# A minibinder for a Bacillota response regulator receiver protein

Target: MTDDFSVLVVDDNEINLMLMEDILDVMDIKKVKTIDSGIQAVQEIEANPNYDVVVMDICMPTMDGYEASKKLRHIGYKGRIVALTANLLSKEDPKFQEAMMDDILLKPIDLNMIKKVLCYT

Starting binder: QSSSSEKERKKEQVRSQINIFRIQLERYEREARLAKAMGDDEGPEKDEKIIRVLQHMIQRLKEFLKRNQ

Predicted starting complex, target first:
Amino acid sequence: MTDDFSVLVVDDNEINLMLMEDILDVMDIKKVKTIDSGIQAVQEIEANPNYDVVVMDICMPTMDGYEASKKLRHIGYKGRIVALTANLLSKEDPKFQEAMMDDILLKPIDLNMIKKVLCYT
Amino acid sequence: QSSSSEKERKKEQVRSQINIFRIQLERYEREARLAKAMGDDEGPEKDEKIIRVLQHMIQRLKEFLKRNQ
Repeated sequence: MTDDFSVLVVDDNEINLMLMEDILDVMDIKKVKTIDSGIQAVQEIEANPNYDVVVMDICMPTMDGYEASKKLRHIGYKGRIVALTANLLSKEDPKFQEAMMDDILLKPIDLNMIKKVLCYT
Repeated sequence: QSSSSEKERKKEQVRSQINIFRIQLERYEREARLAKAMGDDEGPEKDEKIIRVLQHMIQRLKEFLKRNQ
């Protein structure tokens, strides 16, 4: 992993934010920011669009991950968006495709799956 | 109620997460023991960091369950 690789983690569950911070630190990813809503994700990307990957929880109150991802694409975010979900999800799902997401991570979080998805780029 | 049901669903997710981390922890611990038995001193050093982080995360999740009993 390069020192410049940056990740934004979006999940309304503080436990998931804590876990992702610890996991990414073990992977030597030092540029990590965690936020707890889709609305704040849009605000963060407006202010700082240079994240390499956004890990976007799907099931969030107010603005779900599909809505948040669509807004990120509308404001011009060009990096990767990886859906985070406890439910079975296919890349052929219309909501996933409409949201222009790139990949899927399933809960519960597995260290090897995160390495595959994030290090793939 | 939906709030109470959501609380139980979150606790179930935490239990599932602990289980996955325990399986991964056991795998890394076995790999470290095997590498040491085969005379590879550098393999266990890499695994030790991961082992410590998994142990830490499991402990934090268990504390969450205890507090939300």

Every structure here is a computed model, and every binding outcome is a prediction rather than a measurement.

## Around the target's P108 to K115

Q: Is the K46D variant predicted to be a stronger or weaker binder than the starting design, our first template?

A: Stronger in the model, so it becomes the template. Neither lysine nor aspartate at this helix 2 position steadily touches the target. Binder F21 gains packing against target I23 and L111, but any link is indirect.

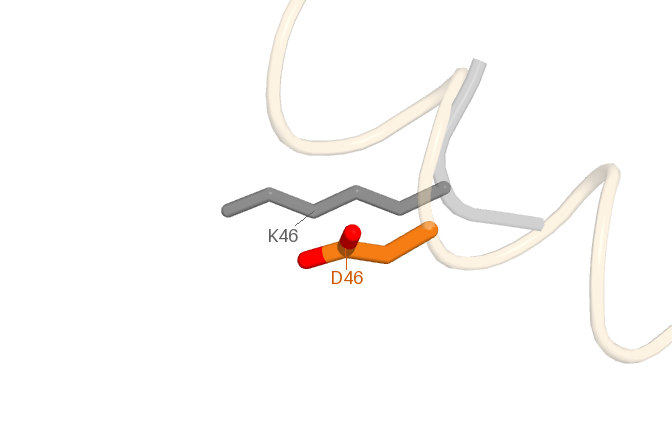
K46D has no target residue near enough to draw; close-ups show old side chains in gray, new ones in orange and target residues in blue. Throughout, dashed lines are the polar contacts of just the one model drawn; the text follows the consensus of the predictions, so the two can differ.

Q: True or false: adding Q24N and I50W loosens predicted binding.

A: False; predicted binding tightens, and both replacements join the template. On helix 1, the shorter N24 keeps glutamine's hydrogen bond to target D110 and adds one to the L111 backbone. On helix 2, I50 only grazes the target, whereas W50 lies against I23, V26, M27, L111 and K115. A large ring plausibly suits that mostly greasy patch, though neither replacement is tested alone.

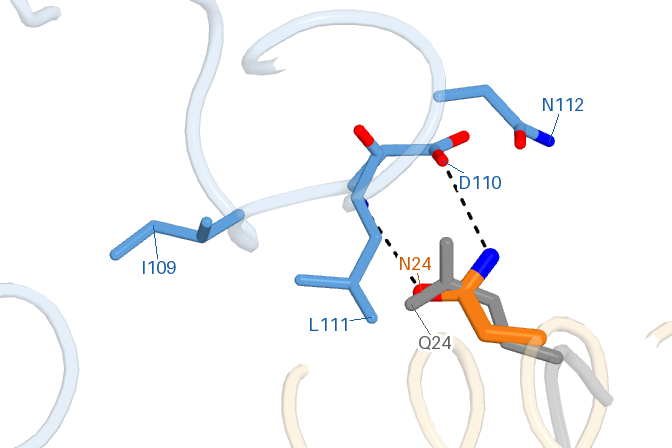
Q24N beside target I109, D110, L111 and N112.

Q: Is the predicted effect of Q17N on affinity positive, negative or null?

A: Strongly negative in the model, so Q17 stays. Both amides on helix 1 touch target L19, P108 and I109 and hydrogen-bond to the I109 backbone. The contacts hardly explain the loss, though the shorter asparagine may strain to maintain them.

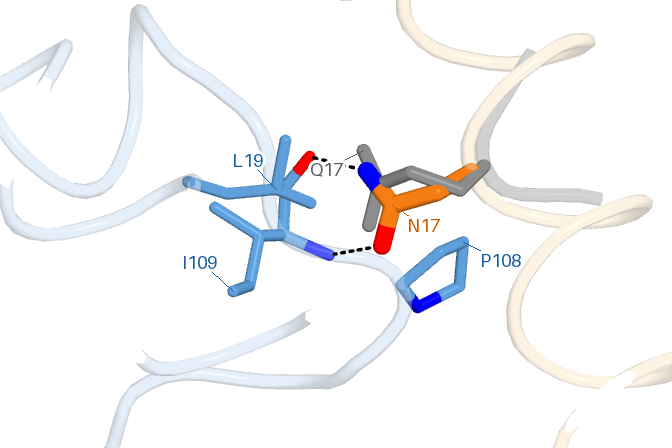
Q17N with target L19, P108 and I109.

## Helix 2 along the target's M18 to V26

Q: Would you expect R60K to bind more tightly or more loosely than the template?

A: Neither; predicted binding is about the same, and the template stands. Lysine, like arginine, rests on target M18 and forms a salt bridge with D22. Either long, positive side chain seems to serve.

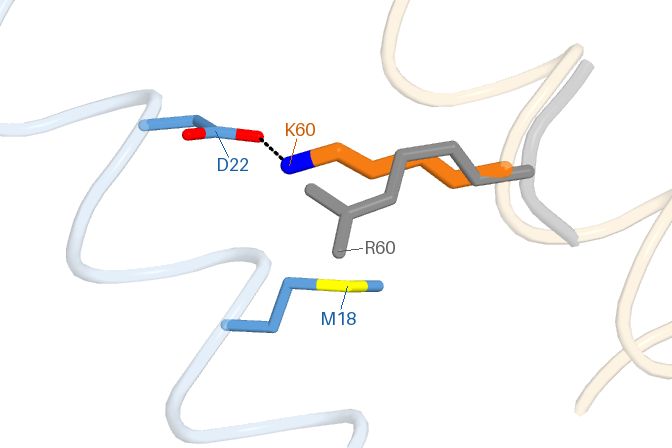
R60K with target M18 and D22.

Q: Do Q13E, V53L and R60K together weaken predicted binding?

A: No, they strengthen it in the model, and all three enter the template. On helix 1, E13 hydrogen-bonds to target N13, which glutamine only brushes. Leucine at 53 extends valine's contact with target V26 to D22 and I23, while K60 keeps its salt bridge. Since R60K alone is neutral, the other two probably supply the gain, in unknown shares.

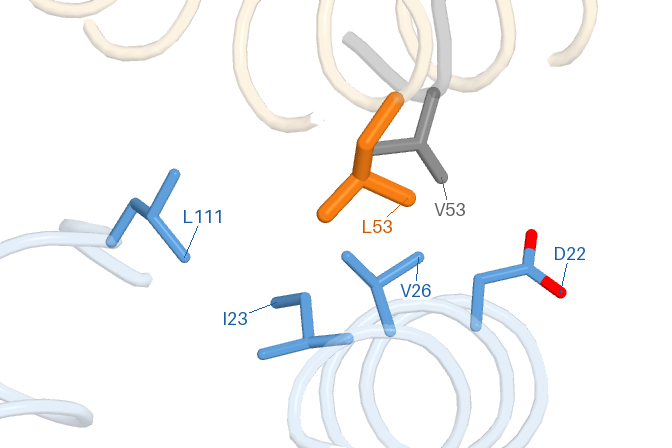
V53L with target D22, I23, V26 and L111.

## Binder position 28 and the faces of both helices

Q: Which better describes the modelled Y28F and F64W variant: a stronger binder than the template, or a weaker one?

A: Weaker by prediction, so it is dropped. On helix 1, Y28 lies against target L111 and hydrogen-bonds to N112 and K115, while F28 scarcely reaches the surface. On helix 2, W64 touches target I15 just as phenylalanine does. The contacts point toward position 28, but this step cannot separate the two.

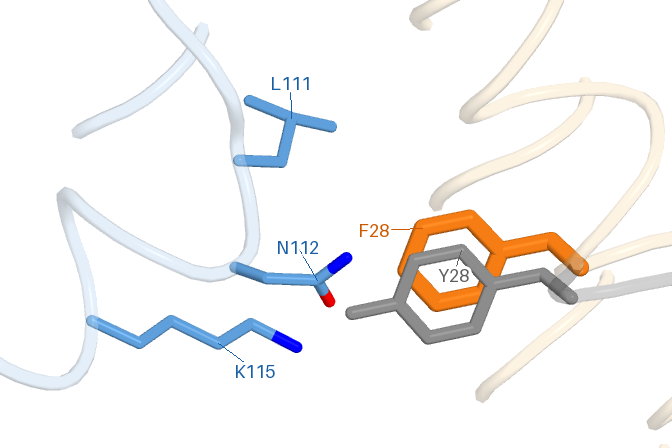
Y28F with target L111, N112 and K115.

Q: True or false: Y28F alone is predicted to bind less tightly than the template.

A: True, the model has it binding less tightly, and Y28 remains. Removing the hydroxyl costs the hydrogen bonds to target N112 and K115, and the ring nearly leaves L111. The hydroxyl may help seat the ring at this polar edge.

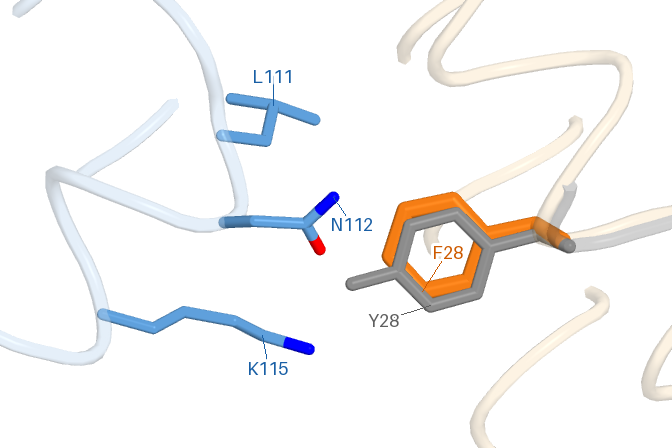
Y28F as a single replacement, beside target L111, N112 and K115.

Q: Is the computed effect of K7L on affinity positive, negative or null?

A: Essentially null in the model, and K7 stays. This helix 1 position has no lasting target contact with either side chain, so leucine finds nothing there to pack against.

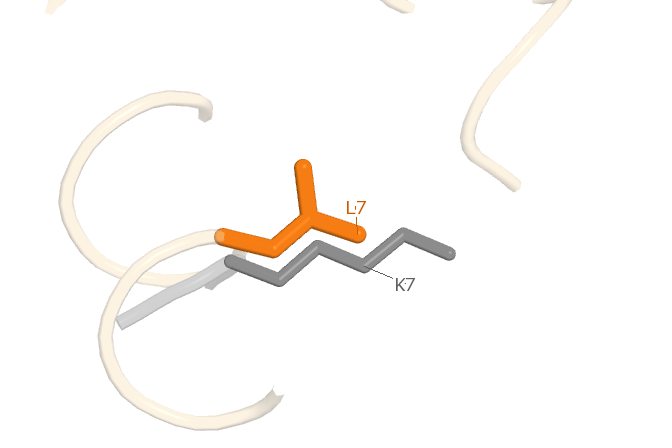
K7L, with no target residue close enough to draw.

Q: Would you expect L53M with M57H to bind more tightly or more loosely?

A: More loosely, the model predicts, so neither is kept. M53 holds target I23 and V26 but trades D22 for L111. H57 gains M18 and a hydrogen bond to D22, yet loses methionine's contact with I23. A polar ring may fit this largely nonpolar stretch poorly, although either replacement could be responsible.

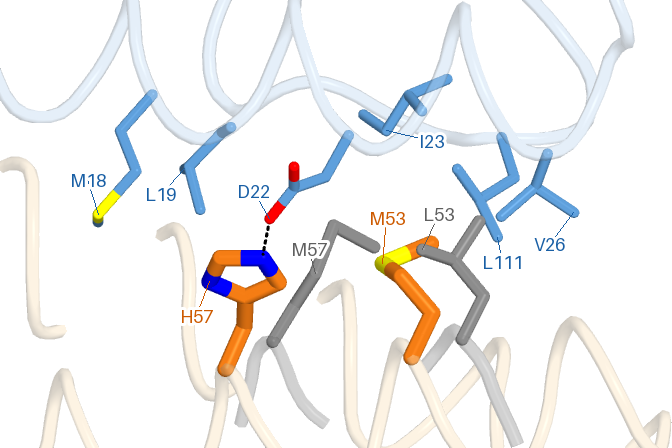
L53M and M57H with target M18, L19, D22, I23, V26 and L111.

Q: Does pairing Q17N with Y28F weaken predicted binding?

A: Yes, modelled binding weakens, and the template stands. N17 keeps the hydrogen bond to the target's I109 backbone but loses L19. F28 touches target L111 without bonding to N112 or K115. Each replacement is also unfavorable alone.

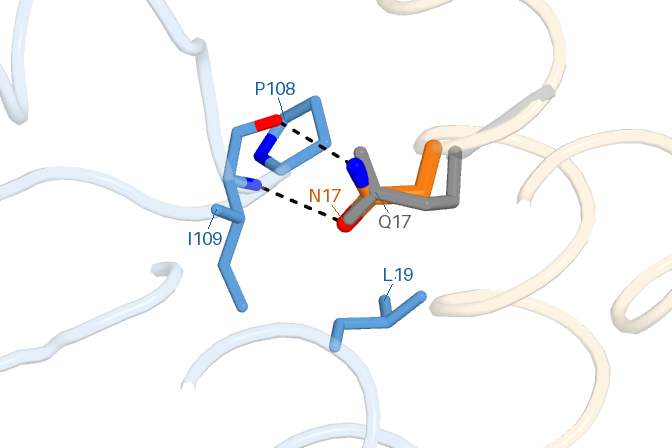
Q17N beside target L19, P108 and I109.

Q: Is the L61E variant predicted to be a stronger binder or a weaker one?

A: Weaker in the model, so L61 stays on helix 2. Glutamate still touches target L19, but puts a charge against a hydrocarbon side chain, probably at the cost of shedding water. Binder Q17 also loses its contact with L19.

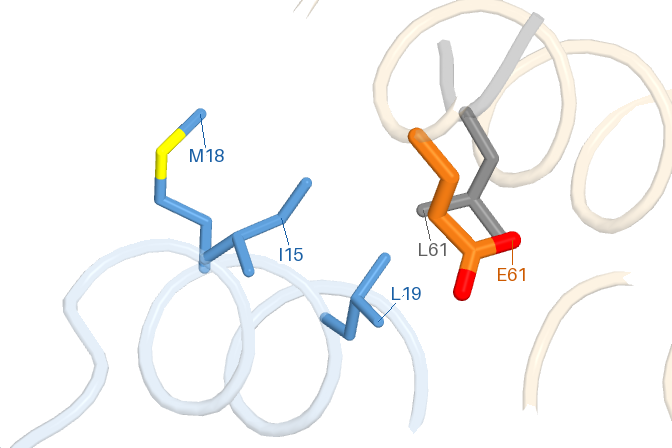
L61E with target I15, M18 and L19.

Q: True or false: S3A, Y28F and L54A together loosen predicted binding.

A: False; predicted binding is roughly equal, and the template is unchanged. Loop position 3 stays clear of the target. F28 loses its hydrogen bonds but lies against target L111 and N112. On helix 2, A54 largely withdraws from L111, which binder F21 and N24 now pack against. That repacking might offset the usual cost of Y28F, but L54A is not tested alone.

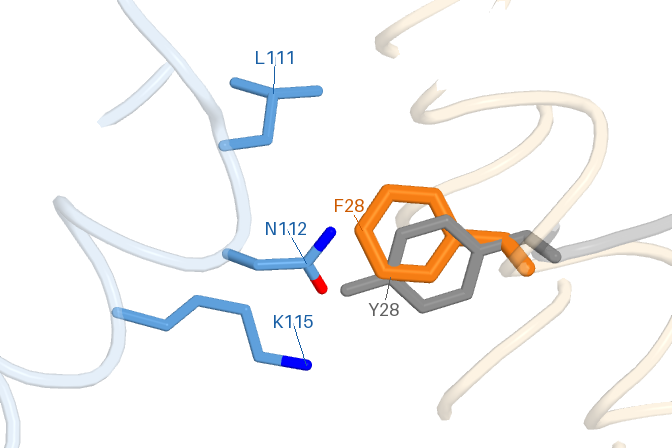
Y28F near target L111, N112 and K115.

Q: Is the predicted effect of P44Q with F64W positive, negative or null?

A: About null by computation, and neither is adopted. Position 44 on helix 2 makes no stable target contact either way. W64 covers target I15 as F64 does, so the larger ring appears to add nothing.

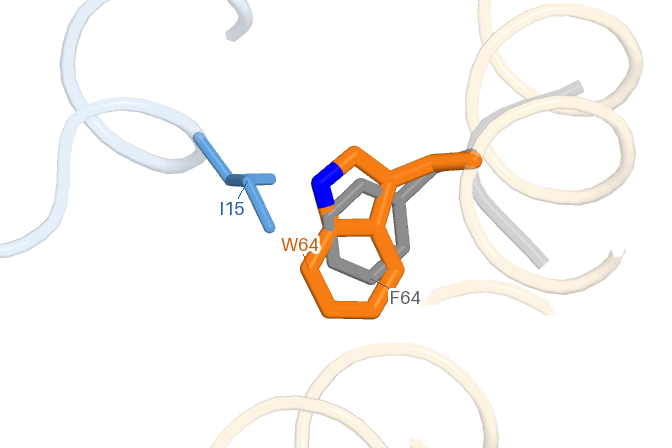
F64W against target I15.

Q: Would you expect S16A, F21W and L61V together to bind more tightly or more loosely?

A: More loosely in the prediction, so all are discarded. On helix 1, A16 settles against target P108, which serine only skims, and W21 keeps L19 while adding a hydrogen bond to the I109 backbone. V61 still touches L19. However, binder Q17 loses target L19 and binder Y28 loses L111, so the resized side chains may unsettle the existing fit.

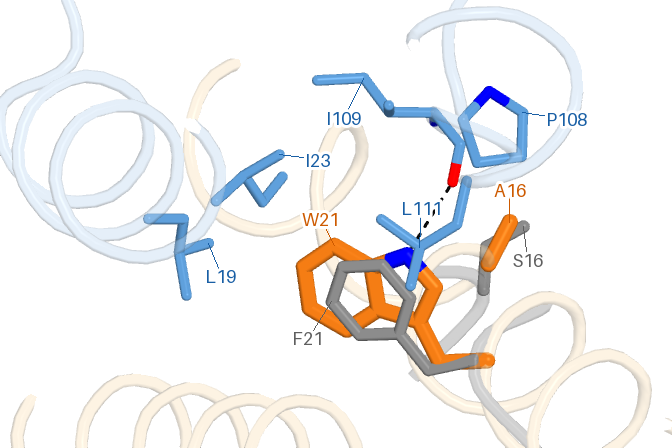
F21W and S16A with target L19, I23, P108, I109 and L111.

## Binder position 54 and the rim of helix 1

Q: Do E13Q, L53P and L54M together weaken predicted binding?

A: Yes, they weaken it in the model, and the template stands. Q13 gives up the hydrogen bond to target N13. P53 retains V26 but loses D22 and I23, and proline tends to disrupt helices. M54 still touches target L111. No single replacement can be blamed from this step.

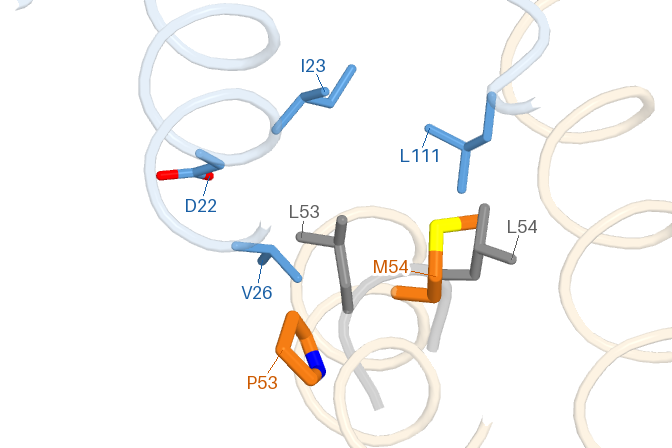
L53P and L54M with target D22, I23, V26 and L111.

Q: Is the S16E variant predicted to be a stronger binder or a weaker one?

A: Neither; modelled binding is equivalent, and S16 stays. Both side chains merely graze target P108. Binder E13 loses its hydrogen bond to target N13, suggesting that this bond matters little.

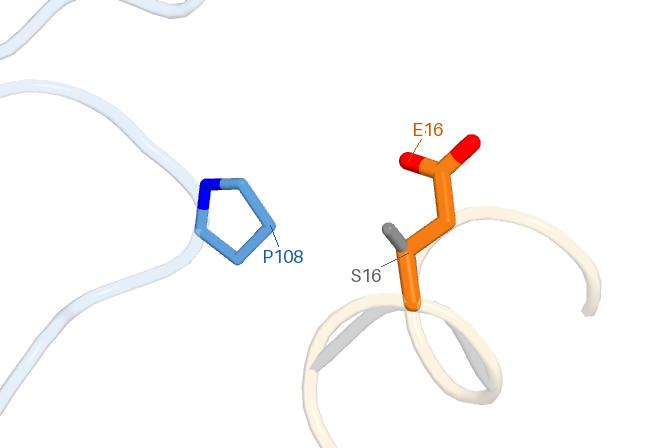
S16E beside target P108.

Q: True or false: L54R is predicted to bind less tightly than the template.

A: True, far less tightly in the model, so L54 stays. Arginine still touches target L111, but binder N24 loses its hydrogen bonds to D110 and the L111 backbone. A long, charged side chain on this greasy spot may push the neighboring helix out of position.

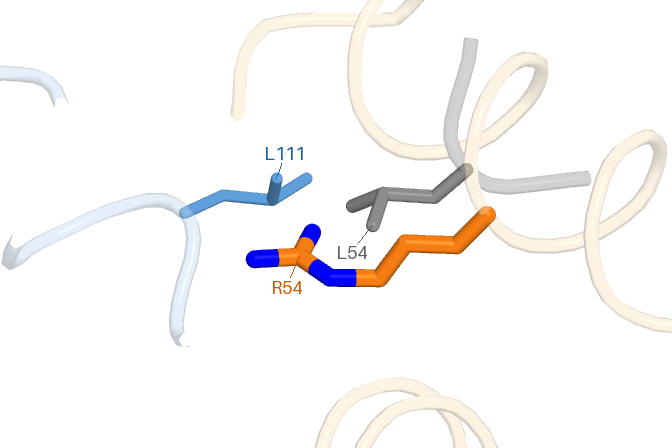
L54R against target L111.

Q: Is the predicted effect of L54M alone positive, negative or null?

A: Strongly negative in the model, so it is rejected. Methionine keeps contact with target L111, yet binder N24 loses its hydrogen bond to D110. Since methionine is nonpolar and alanine is tolerated in combination, excess length may matter more here than charge. The contacts do not settle why L54M costs less alongside E13Q and L53P.

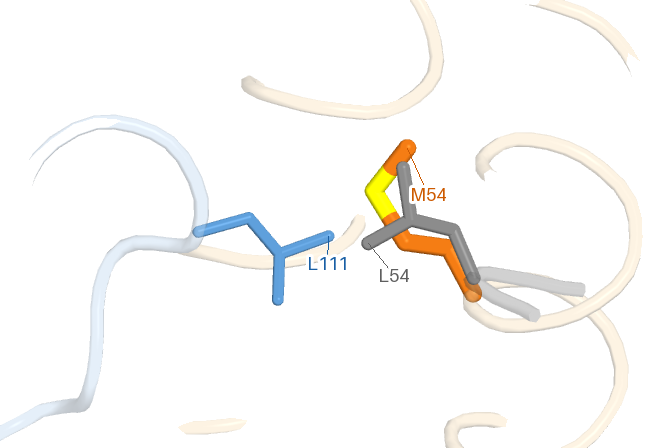
L54M against target L111.

## The whole interface

The best design carries Q13E, Q24N, K46D, I50W, V53L and R60K. It is predicted to bind far better than the start, with a confidently modelled interface.

Final binder: QSSSSEKERKKEEVRSQINIFRINLERYEREARLAKAMGDDEGPEDDEKWIRLLQHMIQKLKEFLKRNQ

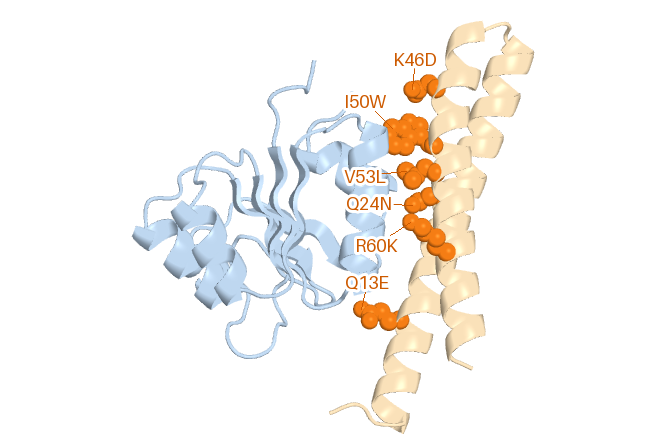
The final complex, with the target pale blue, the binder pale orange and side chains changed from the start as orange spheres.

The predictions favor a nonpolar face over the target's I15, L19, I23, V26, M27 and L111. The binder supplies it with aromatic rings at 21, 50 and 64, leucines at 53, 54 and 61, and methionine at 57, while its I20 covers target P108.

Around that face, the models favor polar side chains of the right reach. Binder Q17 bonds to the target's I109 backbone, N24 to D110 and the L111 backbone, and Y28 to N112 and K115. Either lysine or arginine at 60 pairs with target D22. Aspartate is favored at 46 despite making no steady contact, while positions 7 and 16 tolerate the replacements tried.

The predictions argue against shortening Q17, removing only the Y28 hydroxyl, placing glutamate at 61, or lengthening position 54 to methionine or arginine. Proline at 53 and histidine at 57 are also suspect, though each appears only alongside other replacements.